Shaping a minibinder to a STAS domain

How does a protein grip a surface that is oily in some places and charged in others? The target, a STAS domain-containing protein from a Leptospiraceae bacterium, offers helices bearing alanine, proline, valine and isoleucine alongside positively charged side chains, with polar loop groups nearby. A binder has to cover nonpolar atoms without stranding polar ones away from water.

Target sequence: MAINNLKVDEFEVETTLNKSVLELKFRGSIHAANPEEFMQPFFDDIINEALSRKLSLKCDFVELEYMNSASIPPLIHLLRQLAENEINGDFIYDSSRKVQTASFRALDVIARKSDYTNVKGV

Starting binder: DSDASNKEFLDKLEAAINKLERILEDGDEDAYFFGEIPSPNGEIYILIIVEKDEYLVLEEDRSGGKPNIEYYEFKNLREMIEYLKKLLEKLKQQ

Here is the predicted structure of the unmutated complex.
């Protein structure tokens, strides 16, 4: 299946479809001042695809080395869209990356407000 | 002080605090708020999140050459506002 990948500077998201799960693998680092400019259109496309094909979502951040705080609002919006559209969404991250613990703790707090979303450290 | 150029940054933080005080006065338990407050040089970024009964502040600091994000969680909106007012005062002294 050919759902578009995202690549901006050293940041990339590889998309693959595994049965009914759309898997997003995040890599590199996000340093852009306004990352919503590329993240939001990409996530909008992901949501539309998941709705159209009745997919669940898995966001794998294990290989993401860093994301700046400006990247958090687009991810919160994604979690809200998943919950609002009743799309199951699992975020996983490497809990040993101290520099990212704060960001994923914030995302976890938001995700816990819905039965459709989950954030888990590995 | 070379930080005279940071007036817009401090004004944005103060404006966010004023909006939060409005939410507190209205007693809106279902409020949603994002305050995105970047410094002009891009070295400091303050993110304020109100999501119903969750009150979070993240502070990113890139000035040390090694980016770091600090996470603060508050029991209620009043405590978050008190913290942000102290943060504003601290930043004004810089």
């Amino acid at each position: 299946m050919a759902i578009n990948n995202l690549k901006v500077d050293e940041f990339e998201v590889e998309t693959t479809l595994n049965k009914s799960v759309l898997e997003l693998k995040f890599r590199g680092s996000i340093h852009a001042a306004n990352p919503e400019e590329f993240m939001q259109p990409f996530f909008d496309d992901i949501i539309n695809e998941a709705l159209s094909r009745k997919l669940s979502l898995k966001c794998d951040f294990v290989e993401l080395e860093y994301m700046n705080s400006a990247s958090i609002p687009p991810l919160i919006h994604l979690l809200r869209q998943l919950a609002e559209n009743e799309i199951n969404g699992d975020f996983i991250y490497d809990s040993s990356r101290k520099v990212q613990t704060a960001s994923f703790r914030a995302l976890d707090v938001i995700a816990r407000k819905s039965d459709y979303t989950n954030v888990k450290g590995v | 002080d070379s930080d005279a150029s940071n007036k817009e940054f401090l004004d944005k933080l103060e404006a966010a605090i004023n909006k939060l005080e409005r939410i507190l006065e209205d007693g809106d338990e279902d409020a949603y708020f994002f305050g995105e407050i970047p410094s002009p040089n891009g070295e400091i970024y303050i993110l304020i999140i109100v999501e119903k009964d969750e009150y979070l502040v993240l502070e990113e600091d890139r000035s040390g050459g090694k980016p770091n994000i600090e996470y603060y969680e508050f029991k209620n909106l009043r405590e978050m506002i008190e913290y942000l007012k102290k943060l504003l005062e601290k930043l004004k002294q810089q």

This 94-residue minibinder faces the target with four strands. All structures and effects on binding here come from computation, with nothing measured in a laboratory. Each design mutates the template, meaning the best binder so far, and is compared with it.

1. Could Ile69→Lys strengthen binding to the target? Result: No, it is predicted to weaken binding sharply, and the template stays. On the binder's fourth strand, Ile69 rests against the target's Tyr66 and Ala102. Lysine instead reaches the target's Val99 and hydrogen-bonds to Ser103 and the Met67 backbone, while binder Leu58 loses target Ala106. The new bonds may not repay the cost of drawing a charge out of water and giving up isoleucine's fit.

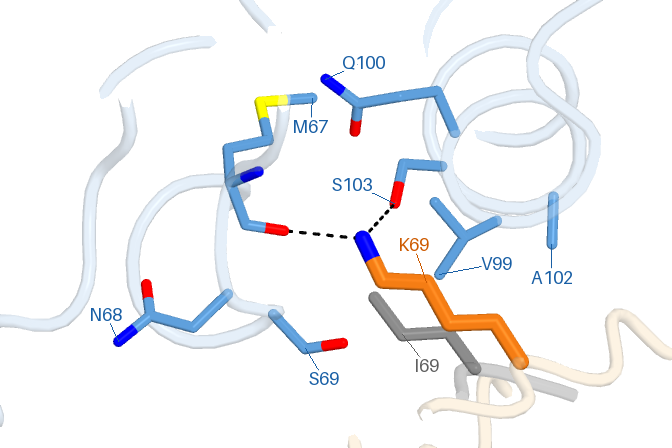
Ile69→Lys near the target's Met67, Val99, Ala102 and Ser103, with the old side chain gray, the new one orange and target residues blue. Throughout, dashed lines are the polar contacts of just the one model drawn; some don't hold up in repeat predictions, and the text doesn't count them.

2. Suppose Asn76→Thr is introduced. What happens to binding? Result: It is predicted to improve, and this design becomes the template. Neither residue at this loop position touches the target consistently. Elsewhere, the target's Lys113 gains a salt bridge with binder Glu54 and loses contact with binder Glu51. Any benefit seems indirect, and the contacts do not establish its cause.

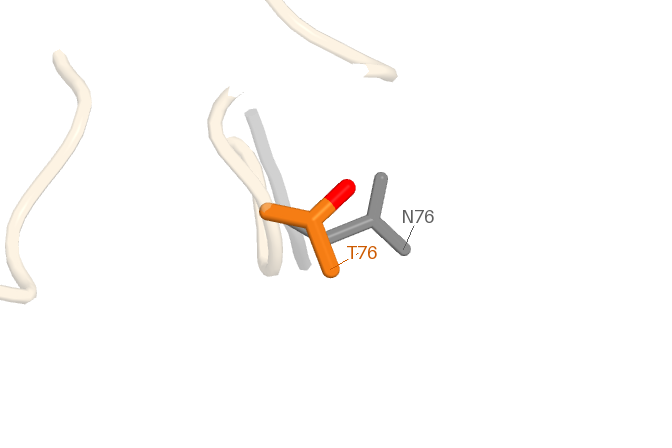
Asn76→Thr, with no target residue near enough to draw.

3. Is the binder worse than the template after Phe34→Ser? Result: Yes, it is predicted to bind worse, so Phe34 stays. From the first strand, the phenyl ring covers the target's Pro73 and Ile76. Small, polar serine only grazes Pro73, probably leaving this nonpolar patch poorly covered.

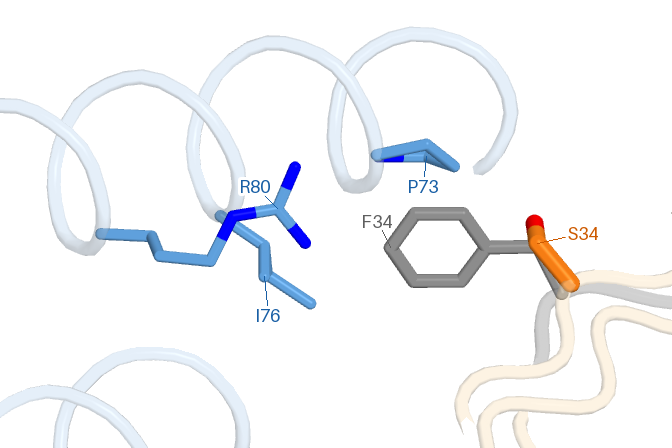
Phe34→Ser beside the target's Pro73, Ile76 and Arg80.

4. Does a design with Tyr45→His and Glu73→Ile hold the target as well as before? Result: No, it is predicted to hold far less well, and both mutations are dropped. On the second strand, histidine keeps tyrosine's contacts with the target's Ser69 and Ala70 and adds a hydrogen bond to Ser69. On the fourth, isoleucine settles against target Val109, which glutamate only brushes. These apparent gains do not explain the decline, and neither mutation can be singled out.

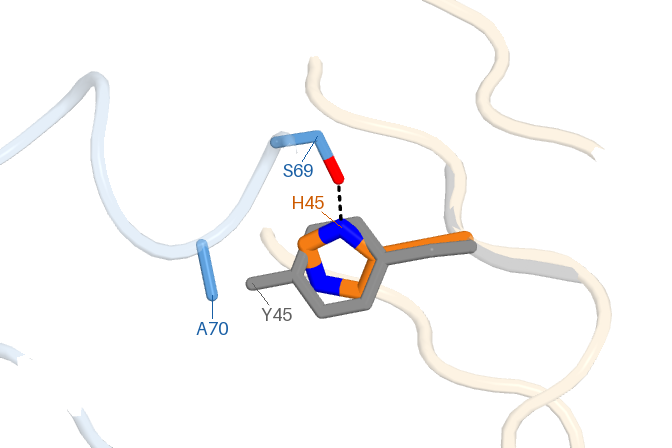
Tyr45→His next to the target's Ser69 and Ala70.

5. Would Ile69→Met disrupt binding? Result: Yes, predicted binding falls steeply, and Ile69 remains. Methionine keeps the contact with the target's Ala102 and adds one with its Ser69. Because this replacement is uncharged, charge cannot be the whole story at this position. Isoleucine's compact, branched shape may suit the space better than a long, flexible chain.

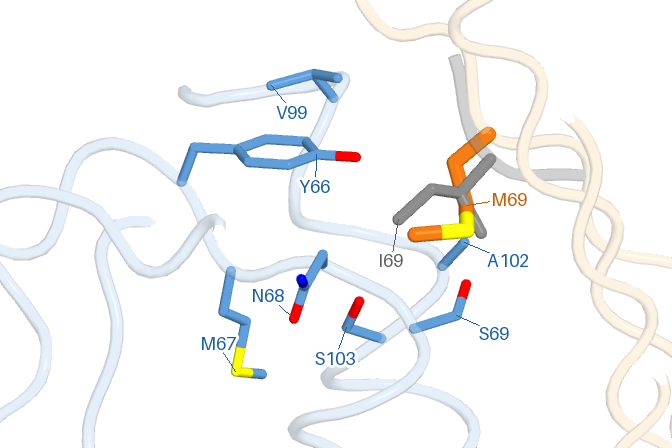
Ile69→Met among the target's Tyr66, Ser69 and Ala102.

6. In which direction do Phe34→Ile and Ile49→Met together push binding? Result: Downward, by prediction, so neither is kept. Binder Ile34 touches the target's Pro73 but loses its Ile76. On the second strand, Met49 retains target Ile76 and extends to Ala106 and Ile110, while binder Glu51 regains target Lys113. Shrinking the ring may again be costly, as with serine, though the methionine could also contribute.

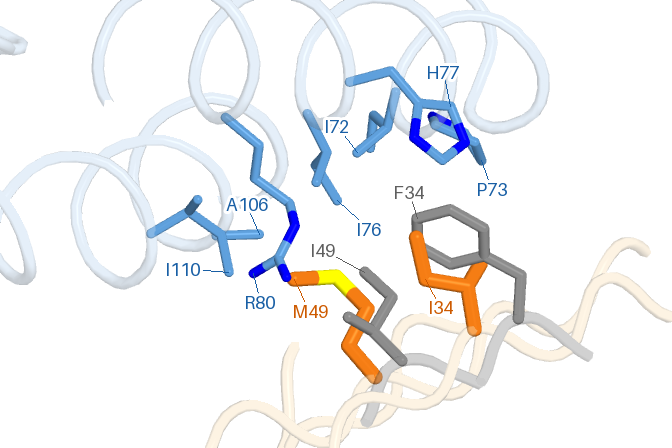
Phe34→Ile and Ile49→Met with the target's Pro73, Ile76, Ala106 and Ile110.

7. Could Glu51→Asp tighten the binder's grip? Result: No, it is expected to loosen it, and the template is unchanged. On the second strand, Glu51 forms a salt bridge with the target's Arg80 and touches Ile110. The shorter aspartate keeps both and adds a salt bridge and a backbone hydrogen bond to target Lys113, which loses its bridge to binder Glu54. The lysine partly trades one acid for another, but the contacts do not clearly account for the decline.

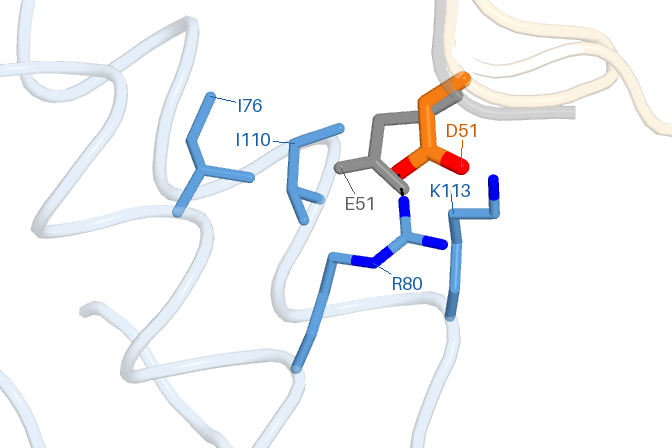
Glu51→Asp near the target's Arg80, Ile110 and Lys113.

8. Suppose Asp1→Ser and Lys52→Gln are introduced together. What happens to binding? Result: It is expected to improve, and both enter the template. Position 1 has no lasting target contact either way. In the loop after the second strand, Gln52 meets the target's Lys113, which Lys52 does not. That target lysine also regains contact with binder Glu51 and loses its salt bridge to Glu54. Removing a positive charge near it plausibly eases repulsion, but the credit cannot be divided between the mutations.

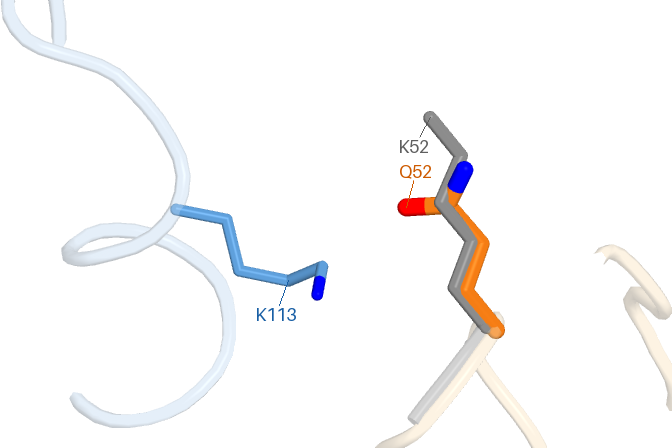
Lys52→Gln beside the target's Lys113.

9. Is the binder worse than the template after Tyr71→Leu? Result: No, it is predicted to bind better, and Leu71 is carried forward. Both side chains reach from the fourth strand to the target's Ala102, Arg105 and Ala106, although binder Leu58 now loses Ala102. With no partner gained, the reason is uncertain. A smaller, wholly nonpolar side chain may sit more comfortably against the two alanines.

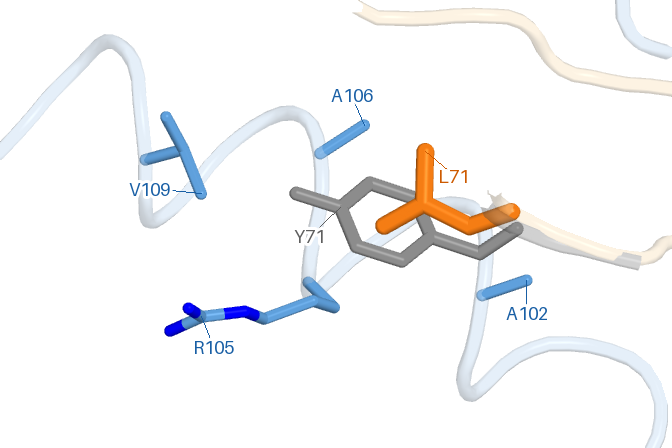
Tyr71→Leu facing the target's Ala102, Arg105 and Ala106.

10. Does a design with Leu47→Met and Ile69→Val hold on as well as before? Result: No, its predicted hold is much weaker, and the template stands. On the second strand, Met47 keeps leucine's contacts with the target's Ile72 and Pro73. Val69 keeps target Ala102 but loses Tyr66. Binder Leu58 gains target Ile72, while binder Tyr32, Ile49 and Gln52 lose target Arg80, Ile76 and Lys113, respectively. Valine may be too short, although the methionine could share the blame.

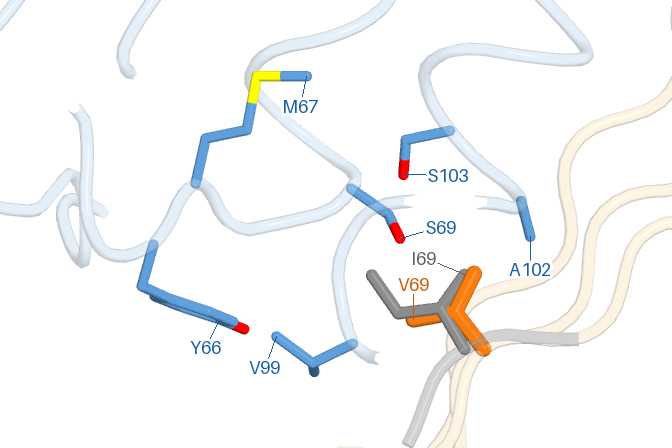
Ile69→Val near the target's Tyr66, Val99 and Ala102.

11. Would Glu60→Met disrupt binding? Result: Yes, severely in the prediction, so Glu60 stays. From the third strand, glutamate lies against the target's Asn68 and Ser69 and hydrogen-bonds to Tyr66 and to Ser69, including its backbone. Methionine cannot reproduce that network. The binder takes a different position, with Met60 against target Pro73, suggesting that the carboxylate helps set its orientation.

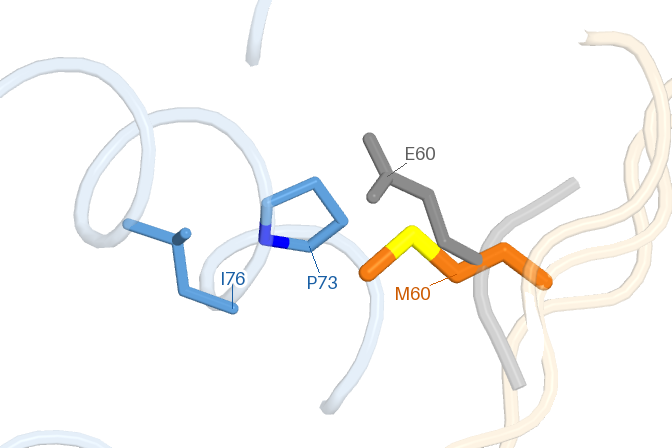
Glu60→Met near the target's Pro73 and Ile76, with the old binder overlaid on the new pose.

12. In which direction do Glu51→Asn and Leu71→Glu push binding? Result: Far downward in the model, and both are discarded. In the template, Glu51 pairs with the target's Arg80 and touches Ile110 and Lys113, while Leu71 covers Ala102, Arg105 and Ala106. The mutant cannot be placed reliably, so its contacts are unknown. A charge against the alanines is a plausible but unproven culprit.

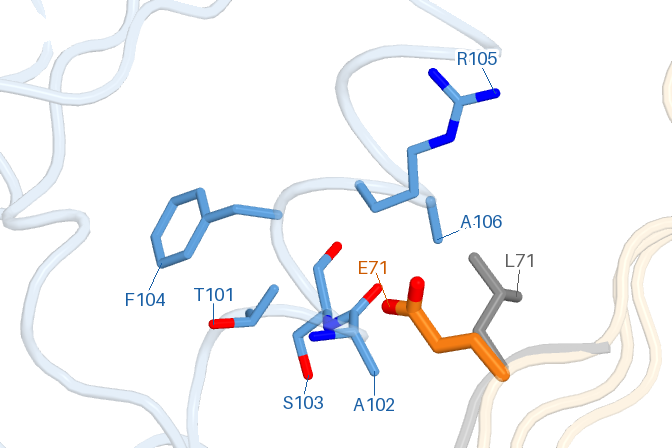
Leu71→Glu near the target's Ala102, Arg105 and Ala106, with the variant overlaid on the earlier pose.

13. Could Tyr32→Trp boost binding? Result: No, predicted binding drops, and Tyr32 is retained. Either ring lies against the target's Arg80 from the first strand, a common arrangement for aromatics and arginine. Binder Leu58 also gains target Ile72. The larger ring finds no new partner, and the contacts leave the loss unexplained.

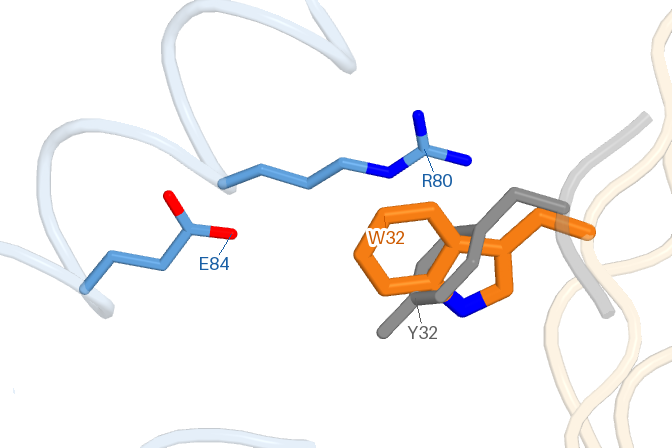
Tyr32→Trp near the target's Arg80 and Glu84.

14. Suppose Glu51→Ser and Arg62→Lys are introduced. What happens to binding? Result: Little change is predicted, and the template is kept. Ser51 gives up the target's Arg80 and Lys113 and only skims Ile110. In a binder loop, Lys62 loses arginine's hydrogen bond to target His31 and brushes Tyr66. Binder Leu58 trades target Ala106 for Ile72 and Ala102, binder Glu60 and Ile69 lose target Asn68 and Tyr66, respectively, and the like-charged Glu36 residues of the two chains draw close. Neither the Arg80 salt bridge nor the His31 bond appears essential, though the changes may offset each other.

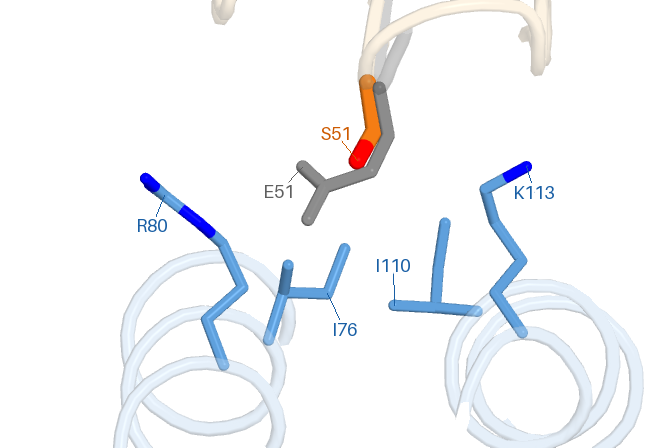
Glu51→Ser with the target's Arg80, Ile110 and Lys113.

15. Is the binder worse than the template after Leu56→Phe? Result: No, it is predicted to bind about the same, and Leu56 stays. On the third strand, phenylalanine keeps the target's Ala106 and Val109 and adds Ile110. Binder Leu47 gains target Ser69, but binder Leu58 loses target Ala106. This nonpolar patch seems to accept extra bulk without rewarding it.

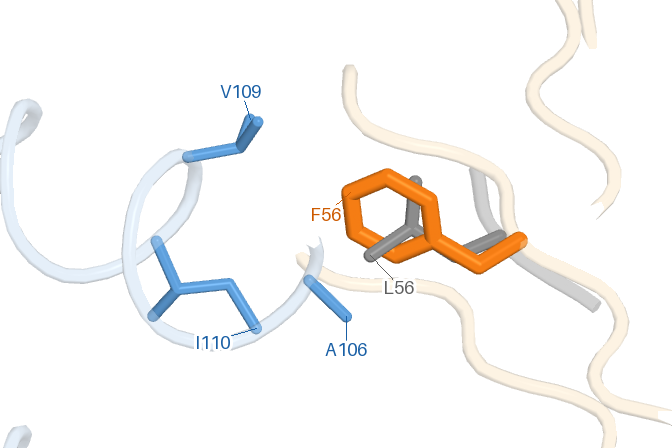
Leu56→Phe against the target's Ala106, Val109 and Ile110.

16. Does the Glu60→Lys design hold the target as well as before? Result: No, it is expected to hold far less well, and it is set aside. The hydrogen bonds to the target's Tyr66 and Ser69 vanish, lysine finds no stable partner, and the binder again shifts position. Oily and positive replacements both do poorly, which points to a need for glutamate's hydrogen-bond acceptors.

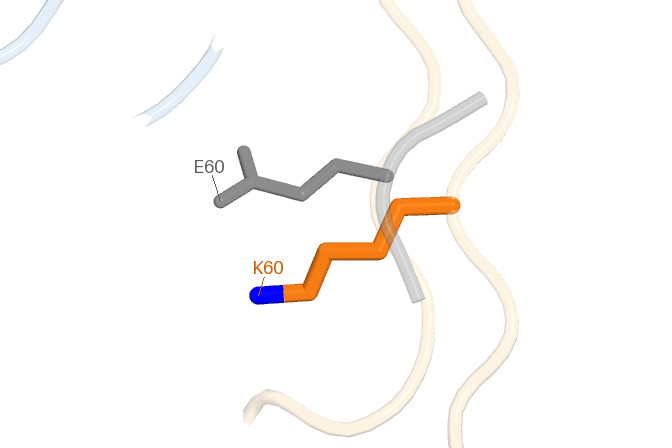
Glu60→Lys with the old binder overlaid on the new pose and no target residue close enough to show.

17. Would Leu58→His and Pro67→Trp disrupt binding? Result: Yes, predicted binding is badly disrupted, and neither is adopted. In the template, third-strand Leu58 touches the target's Ala106, and loop residue Pro67 rests on its Tyr66. The model finds no trustworthy placement for the mutant. A polar ring in a nonpolar spot, or a bulky ring replacing a loop-stiffening proline, could each be responsible.

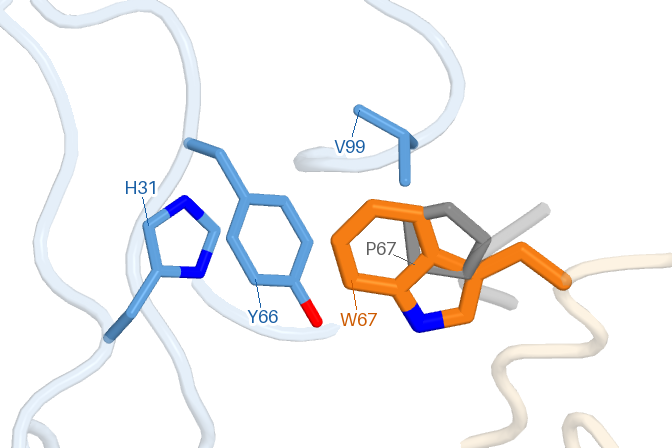
Pro67→Trp near the target's His31, Tyr66 and Val99, with the variant overlaid on the earlier pose.

The best design overall is design 9, which carries Asp1→Ser, Lys52→Gln, Tyr71→Leu and Asn76→Thr. It is predicted to bind far better than the starting binder, with a confidently modelled interface.

Final binder: SSDASNKEFLDKLEAAINKLERILEDGDEDAYFFGEIPSPNGEIYILIIVEQDEYLVLEEDRSGGKPNIELYEFKTLREMIEYLKKLLEKLKQQ

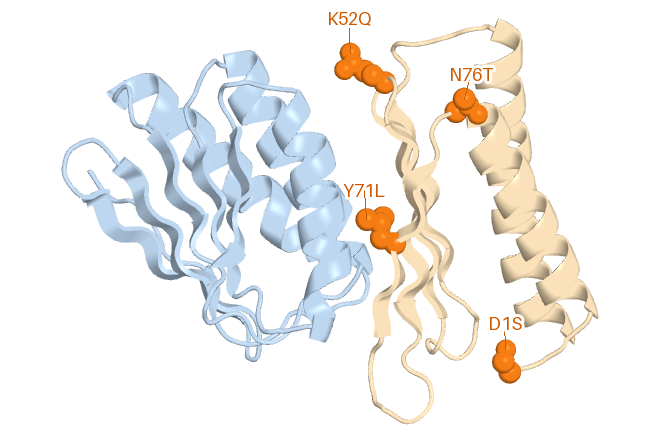
The final complex, with the target pale blue, the binder pale orange and side chains that differ from the start as orange spheres.

What does this target want? The predictions favor a well-fitted nonpolar surface with a polar anchor. The anchor is binder Glu60, accepting hydrogen bonds from the target's Tyr66 and Ser69. The clearest nonpolar preferences are binder Ile69 against target Tyr66 and Ala102, the Phe34 ring over target Pro73 and Ile76, and leucine rather than tyrosine at binder position 71, beside target Ala102 and Ala106. Binder position 56 accepts leucine or phenylalanine. Binder Tyr45, Leu47, Ile49, Leu58 and Pro67 round out the surface, though each changes only in a pair, so their individual needs remain uncertain.

Around the target's Arg80, Arg105 and Lys113, the favored binder presents acidic or neutral side chains, including Tyr32, Glu51, Gln52, Asp53 and Glu73, although the Glu51 salt bridge looks dispensable. The predictions argue against replacing binder Glu60 or Ile69, shrinking Phe34, enlarging Tyr32, shortening Glu51 to aspartate and, more tentatively, placing charged or polar groups against the target's Ala102 and Ala106. Extra contacts alone are no guarantee of better predicted binding.